# Side-chain swaps in a nanobody against SpoVG

The target is the SpoVG protein from Brucesealvirus: MNITSVRVGIIPNPKNSIVGMATIEIDKCLVLSSMKIVEGKNGLFVSMPSMKGKDKEGKDGYRDVFYFMDKSKIDKLNEVIIAEYIKKSGESMEPVSDGDIPF

The starting binder is a nanobody (VHH) of 123 residues: EVQLLESGGGEVQPGGSLRLSCAASGFTVSNATMSWYRQAPGKQREWVSTILSNGLIVYAESVKGRFTISRDNAKNTLYLQMSSLRAEDTAVYYCAKLRRSKELSSGVSFNYWGQGTLVTVKP

The two are predicted to dock like this:
Amino acid sequence: MNITSVRVGIIPNPKNSIVGMATIEIDKCLVLSSMKIVEGKNGLFVSMPSMKGKDKEGKDGYRDVFYFMDKSKIDKLNEVIIAEYIKKSGESMEPVSDGDIPF
Amino acid sequence: EVQLLESGGGEVQPGGSLRLSCAASGFTVSNATMSWYRQAPGKQREWVSTILSNGLIVYAESVKGRFTISRDNAKNTLYLQMSSLRAEDTAVYYCAKLRRSKELSSGVSFNYWGQGTLVTVKP
């Protein structure tokens, strides 16, 4: 499994702990979208898209739309996405338009 | 107040090694996302490596296998061990701390920055 593309969108002045969004392409044949970059207590992490639904006890909750079962794949995905987020967040050292970075 | 002070830059021959240091104050390095960036003359600032507070480490492809980021929590210091240095590694190297989402406001960058330390790899 090879990540063949990564795109990251940065949320300027976020209202909550979601600080970015990510889309990846795997093996040039699968696009996974709507992953969230989250500022947690222990640093940045990637959250899988989720949907409202009932859990197995019948309570209202959220379920991941997809997930990786192998820790090495999760770690690789986090590495690639978070690296792209950090790269983008640090690229603007010069004046830019209002839509590119926070003022 | 967040302060970052880089040191350890200098001149080195191709294939040589240097270790850069970034002394931090105003926060705990192990609780932050810390990065190294570099800027060669006439070029845009380029990301080099990051260590997250949870210990995840990532490298730019151009330095993978040659550079090692680390931190010393007792000294509150970030390091970049550079080896197999090449002419294209010549740049001013900057230590950076990623701002928390609460610290962002209009007109600020995503990072606190140090002053930089010059690394010159003689051709």

Residues are numbered sequentially along each chain, not by an antibody scheme. Every structure and outcome here is a computed prediction, and nothing has been measured.

## The site

The nanobody's framework and CDR2 loop lie against a helical stretch of the target. Binder V58 rests on target E79 and A83, L52 on I82, T50 on I86, and W47 on K87. Binder Y37 and W113 cover target G90, and Y37 also hydrogen bonds to the backbone of I86.

Nearby, binder S53 meets a target loop at N42. From CDR3, R100 and S101 engage target E39, while F110 lies against target I10 and S89.

Each candidate is compared with its parent, the best design so far. The first parent is the starting sequence.

## R to V at position 100

Binder R100 lies against target E39 and forms a salt bridge with it. If it is swapped for valine, the binder is predicted to bind less strongly.

The candidate has no reliable bound arrangement, so its contacts cannot be read. Valine is short and uncharged, which makes the loss of charge pairing a likely cause. The parent stays.

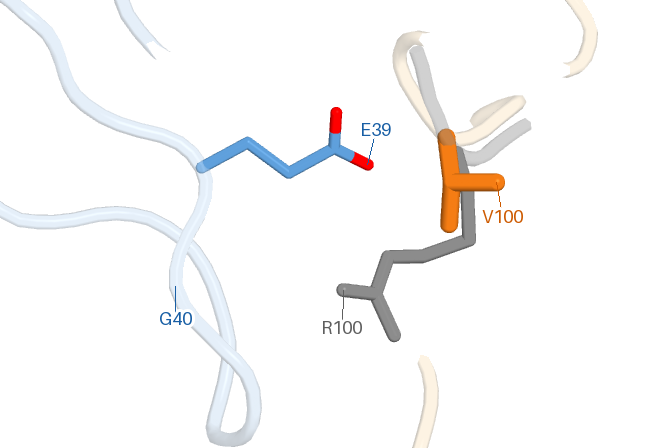
R to V at position 100 beside target E39 and G40, with the old side chain gray, the new one orange and target residues blue. Throughout, dashed lines are the polar contacts of just the one model drawn; a bond that most other predictions lack is treated as absent in the text.

## F to I at position 110

The ring of binder F110 sits against target I10 and S89. The prediction places the isoleucine candidate below the parent.

Its placement on the target is uncertain. Isoleucine is still hydrophobic, but it is shorter and branches next to the backbone, so it may not span the gap between the target's strand and helix. F110 is kept.

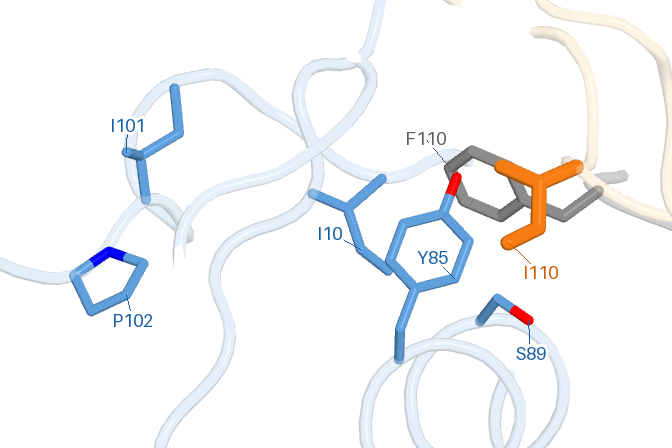
F to I at position 110, with target I10, Y85, S89, I101 and P102.

## L to I at position 98

Binder L98, in CDR3, only grazes target L44, Y85 and S89. Relative to the parent, isoleucine here is predicted to make a far poorer binder.

No dependable complex emerges, and the light original contacts do not explain so large a loss. Since the two residues are isomers, shape is the likely issue: moving the branch toward the backbone may disturb the base of CDR3. L98 stays.

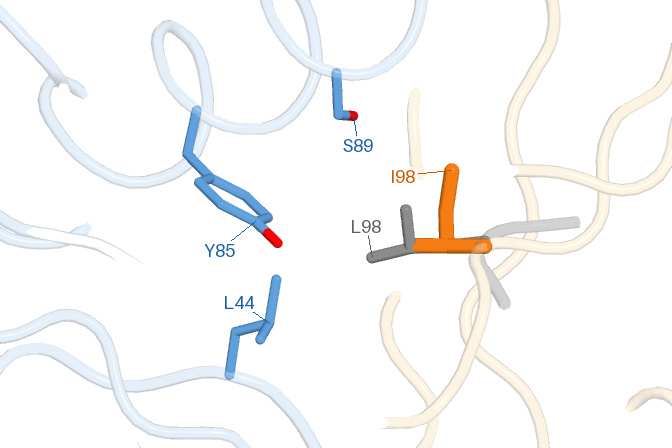
L to I at position 98, with target L44, Y85 and S89.

## R to Q at position 100

This swap replaces binder R100, the salt-bridge partner of target E39, with glutamine. The edited binder is expected to bind less strongly than the parent.

It cannot be placed on the target with confidence. Glutamine is fairly long and can donate hydrogen bonds, but like valine it is neutral. Together, the two swaps suggest that this parent relies on a positive charge near E39, and R100 remains.

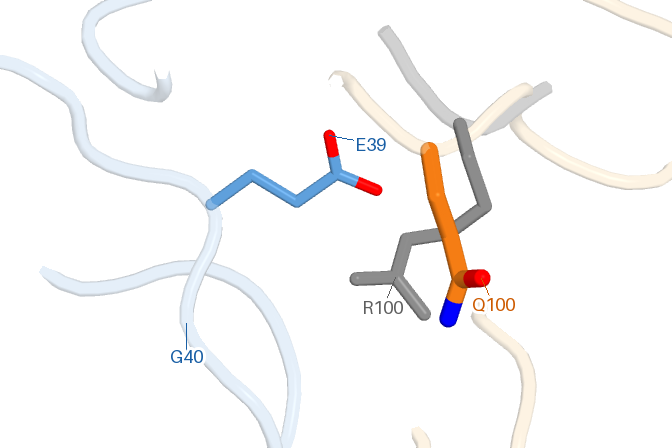
R to Q at position 100, with target E39 and G40.

## S to A at position 101 and L to E at position 104

Binder S101 hydrogen bonds to target E39 through both backbone and side chain, while binder L104 brushes target N13 and P14. The calculation puts the double swap far below the parent.

The bound geometry is unresolved. Alanine removes a hydroxyl that bonds to E39, and glutamate puts a charge where a hydrophobic side chain met a proline. Either could be responsible, and neither is carried forward.

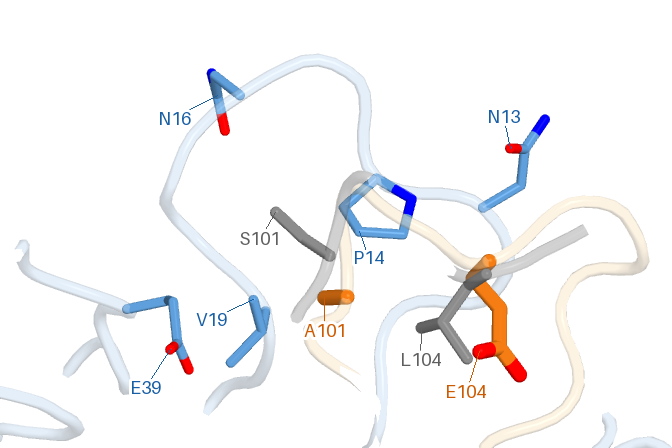
S to A at position 101 and L to E at position 104, with target N13, P14, N16, V19 and E39.

## V to W at position 108

Binder V108, in CDR3, has no consistent contact with the target. Compared with the parent, tryptophan here gives a roughly equivalent binder in the prediction.

W108 just reaches target P95, and binder R100 loses its packing against target E39. A large ring probably adds little when it finds so little surface to cover. The parent is unchanged.

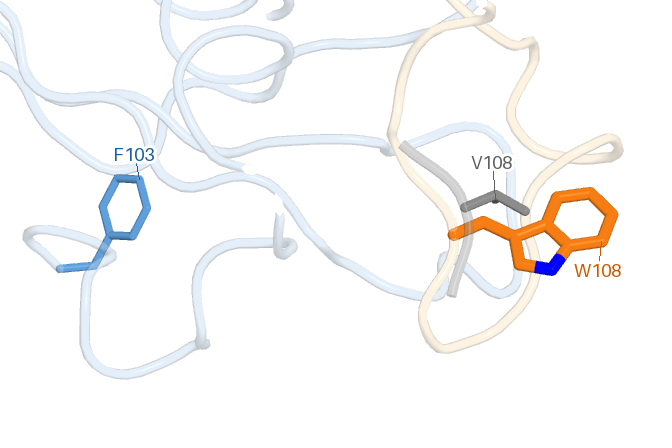
V to W at position 108, with target F103.

## N to S at position 111

Binder N111, near the end of CDR3, lightly touches target S89 and G90. With serine in its place, the binder is predicted to bind far less strongly.

No trustworthy arrangement is found. The shorter side chain may fall short of the target helix or support the loop less well, though the faint original contacts do not account for the size of the drop. The swap is set aside.

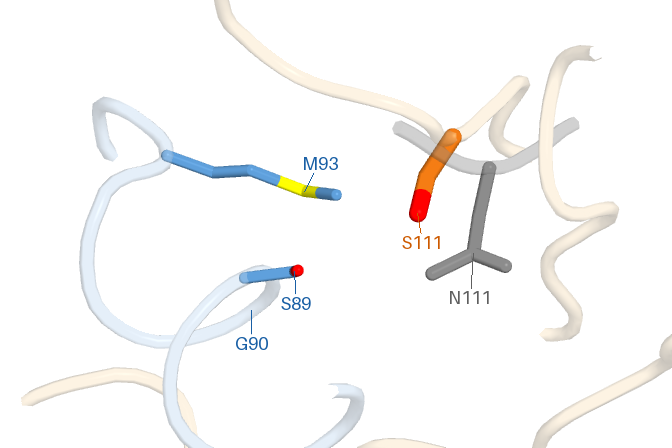
N to S at position 111, with target S89, G90 and M93.

## L to T at position 98

Threonine replaces binder L98, which skims target L44, Y85 and S89. This candidate's computed standing is far below the parent's.

Its contacts are too uncertain to describe. Threonine and isoleucine differ in polarity, but both branch at the first side-chain carbon. That shared shape may fit poorly at the base of CDR3, and leucine is retained.

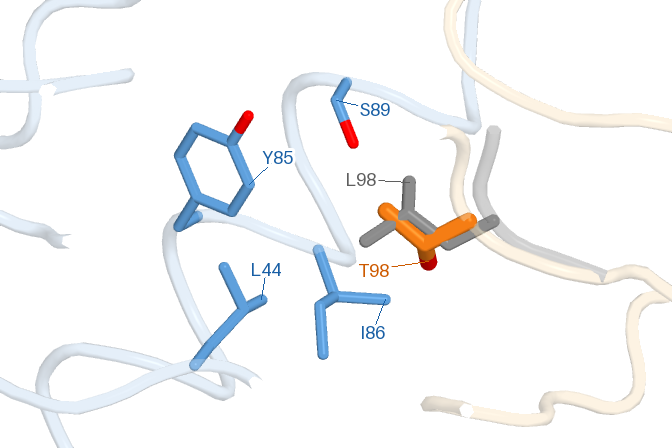
L to T at position 98, with target L44, Y85, I86 and S89.

## S to P at position 53

Binder S53, in CDR2, hydrogen bonds to the backbone of target N42. Relative to the parent, proline makes the nanobody a far better predicted binder.

P53 gives up that bond and nestles against target N42 and G43. Glycine has no side chain, so a compact ring can approach this loop closely. Proline also restricts its own backbone and may hold CDR2 in a suitable shape. This candidate becomes the parent.

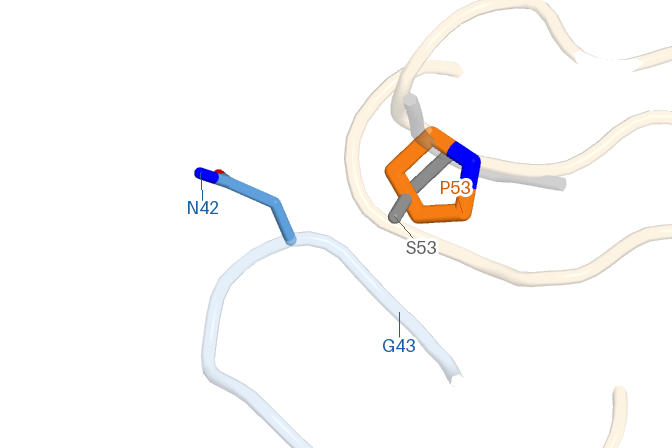
S to P at position 53, with target N42 and G43.

## S to V at position 101

In the new parent, binder S101 still bonds to target E39 through its backbone and hydroxyl. If valine takes its place, binding is predicted to be far weaker.

The candidate has no well-defined position on the target. Valine removes the hydroxyl and adds bulk, and this parent may need the serine's bond to keep CDR3 seated. S101 stays.

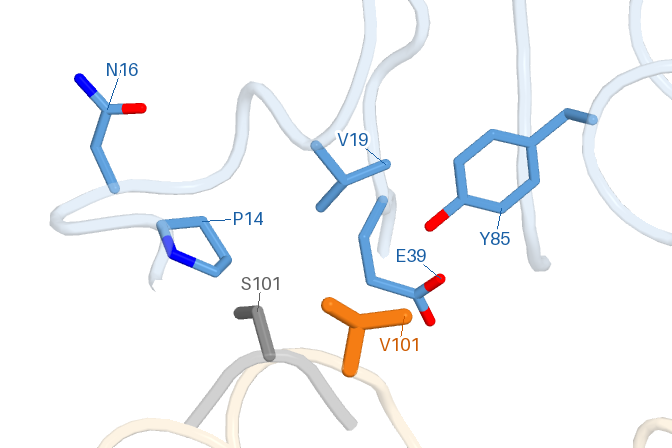
S to V at position 101, with target P14, N16, V19, E39 and Y85.

## N to W at position 111

Tryptophan replaces binder N111, which makes only glancing contact with target S89 and G90. The prediction ranks this candidate above the parent.

W111 presses against target I86 and S89 and hydrogen bonds to S89. Binder W47 gains packing on target I86, as does binder L98 on target L44. Meanwhile, binder Y37 loses a hydrogen bond to the backbone of target G90, and binder L56 loses its packing on target E79.

The indole offers a broad nonpolar face and an NH donor, which plausibly suits neighboring isoleucine and serine side chains. The serine result at this position also fits a need for reach. W111 joins P53 in the parent.

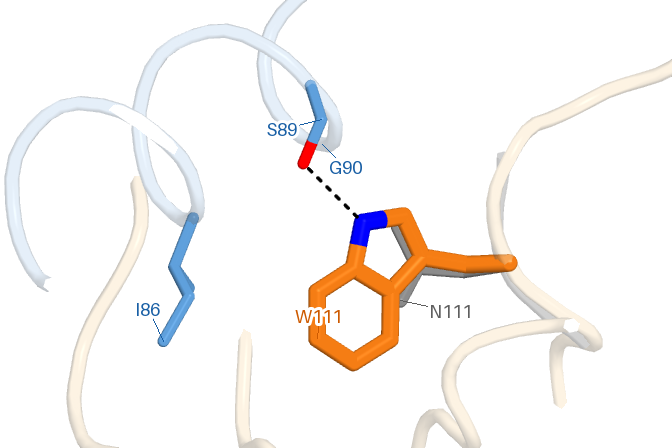
N to W at position 111, with target I86, S89 and G90.

## F to K at position 110

Binder F110 now lies against target I10, P12 and S89. Lysine here is predicted to give a binder about equivalent to the parent.

K110 keeps the contact with S89, loses the packing on I10 and P12, and hydrogen bonds to the backbone of target I11 and P12. The new bonds seem to offset the lost packing, suggesting that reach matters more than an aromatic ring. The parent keeps F110.

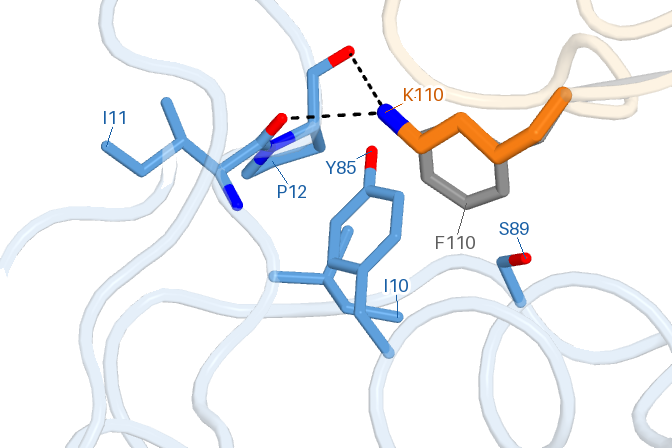
F to K at position 110, with target I10, I11, P12, Y85 and S89.

## S to D at position 101

Aspartate replaces binder S101, the hydrogen-bond partner of target E39. With this swap, the binder is expected to hold the target less strongly.

D101 loses the bonds to E39 and only brushes target P14, N16, S17 and V19. Repulsion between the two carboxylates probably pushes it away from E39. The swap is not kept.

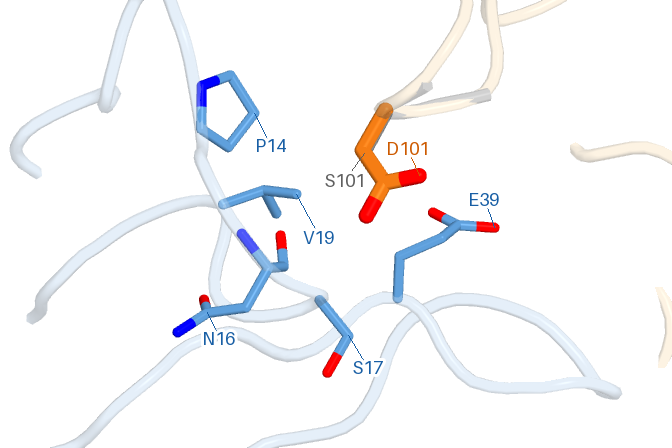
S to D at position 101, with target P14, N16, S17, V19 and E39.

## L to I at position 104

In this parent, binder L104 rests on target P14. The calculation places the isoleucine candidate about level with the parent.

I104 rests on the same proline, which apparently accepts either hydrophobic shape. Compare position 98, where the same swap is predicted to be very costly: how conservative a swap is depends on its surroundings. L104 remains.

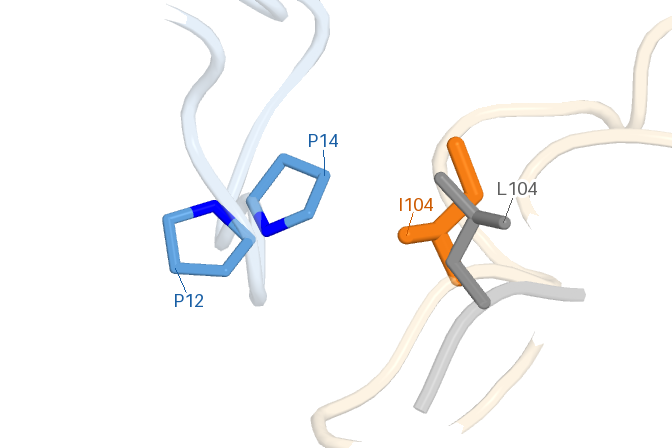
L to I at position 104, with target P12 and P14.

## V to L at position 58 and F to R at position 110

Binder V58 lies against target E79 and A83, and binder F110 against target I10, P12 and S89. Relative to the parent, the two swaps together make a better predicted binder.

L58 keeps valine's partners. R110 keeps those of phenylalanine, reaches target V96, and hydrogen bonds to the backbone of target I11 and P12. In CDR2, L52 trades target I82 for G43, N54 gains packing on target N42, and L56 regains target E79.

Arginine's long chain and flat, hydrogen-donating tip may combine the packing of phenylalanine with the bonding of lysine. Neither swap is tested alone, however, so the gain belongs to the pair. Both enter the parent.

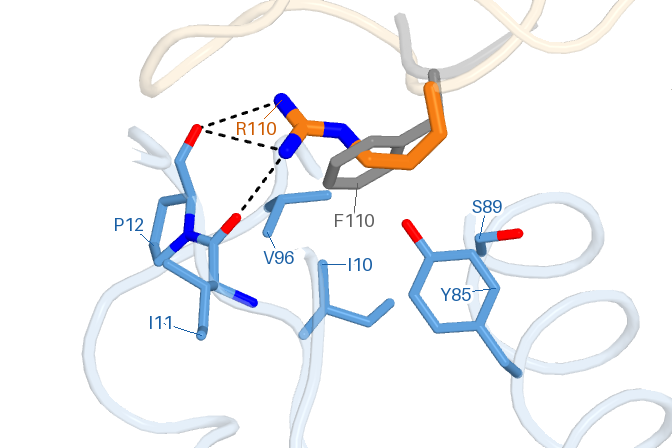
F to R at position 110, with target I10, I11, P12, Y85, S89 and V96.

## S to V at position 101 in the current parent

Valine again replaces binder S101, whose backbone and hydroxyl still bond to target E39. So edited, the binder is predicted to bind about as strongly as the parent.

V101 preserves the backbone bond to E39 and fits against target P14, V19 and E39. The backbone of binder S106 gains a hydrogen bond to target N13. In exchange, binder R100 loses its salt bridge, and binder S105 loses its backbone bond to target P12.

This swap carries a large predicted penalty before W111, L58 and R110 are present. Better anchoring elsewhere may now let CDR3 adjust without unseating the nanobody. With no clear gain, S101 stays.

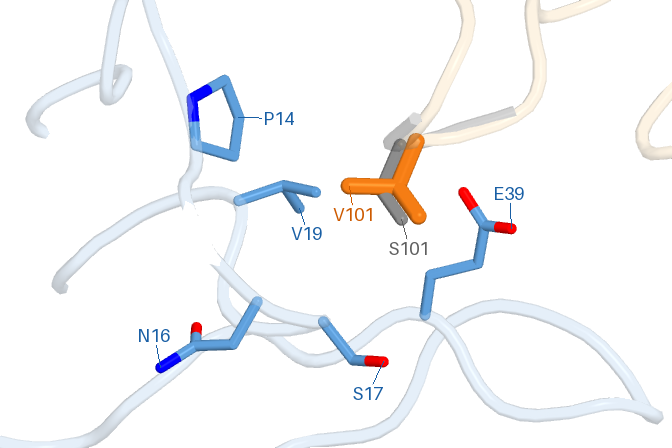
S to V at position 101, with target P14, N16, S17, V19 and E39.

## The highest-ranked design

The best candidate in the series has this sequence: EVQLLESGGGEVQPGGSLRLSCAASGFTVSNATMSWYRQAPGKQREWVSTILPNGLILYAESVKGRFTISRDNAKNTLYLQMSSLRAEDTAVYYCAKLRRSKELSSGVSRWYWGQGTLVTVKP

It carries S to P at position 53, V to L at position 58, F to R at position 110 and N to W at position 111. Its predicted binding is far better than that of the starting design, and its interface is modelled with confidence.

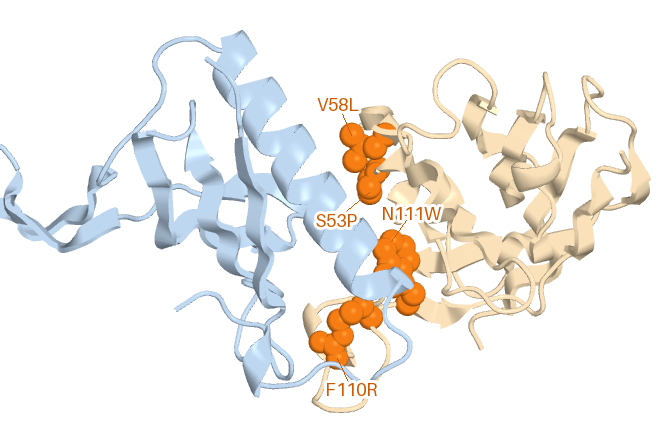
The whole final complex, with the target pale blue, the binder pale orange and the side chains that differ from the start as orange spheres.

## What this target wants from a binder

Along the target helix, the predictions favor broad packing. Binder position 111 does best with tryptophan, which covers target I86 and bonds to S89. Binder Y37, W47, T50, L56 and W113 also line this stretch, though none is varied here, and L58 is favored only as part of a pair with R110.

At the target loops, the predictions favor proline at binder position 53, against target N42 and G43. Position 110 suits a side chain long enough to pack on target I10 or bond to the backbone of I11 and P12, and arginine does both. Either leucine or isoleucine serves at position 104, against target P14.

Around target E39, the favored partners are a positive arginine at binder position 100 and a small, hydrogen-bonding serine at 101. Leucine is preferred at 98, beside target L44.

The predictions argue against neutral replacements at 100, a negative charge at 101, isoleucine or threonine at 98, isoleucine at 110 and serine at 111. Extra bulk at 108 brings no clear benefit. Valine at 101 is tolerated only in the best parent, so each of these preferences should be read in the context of the binder in which it appears.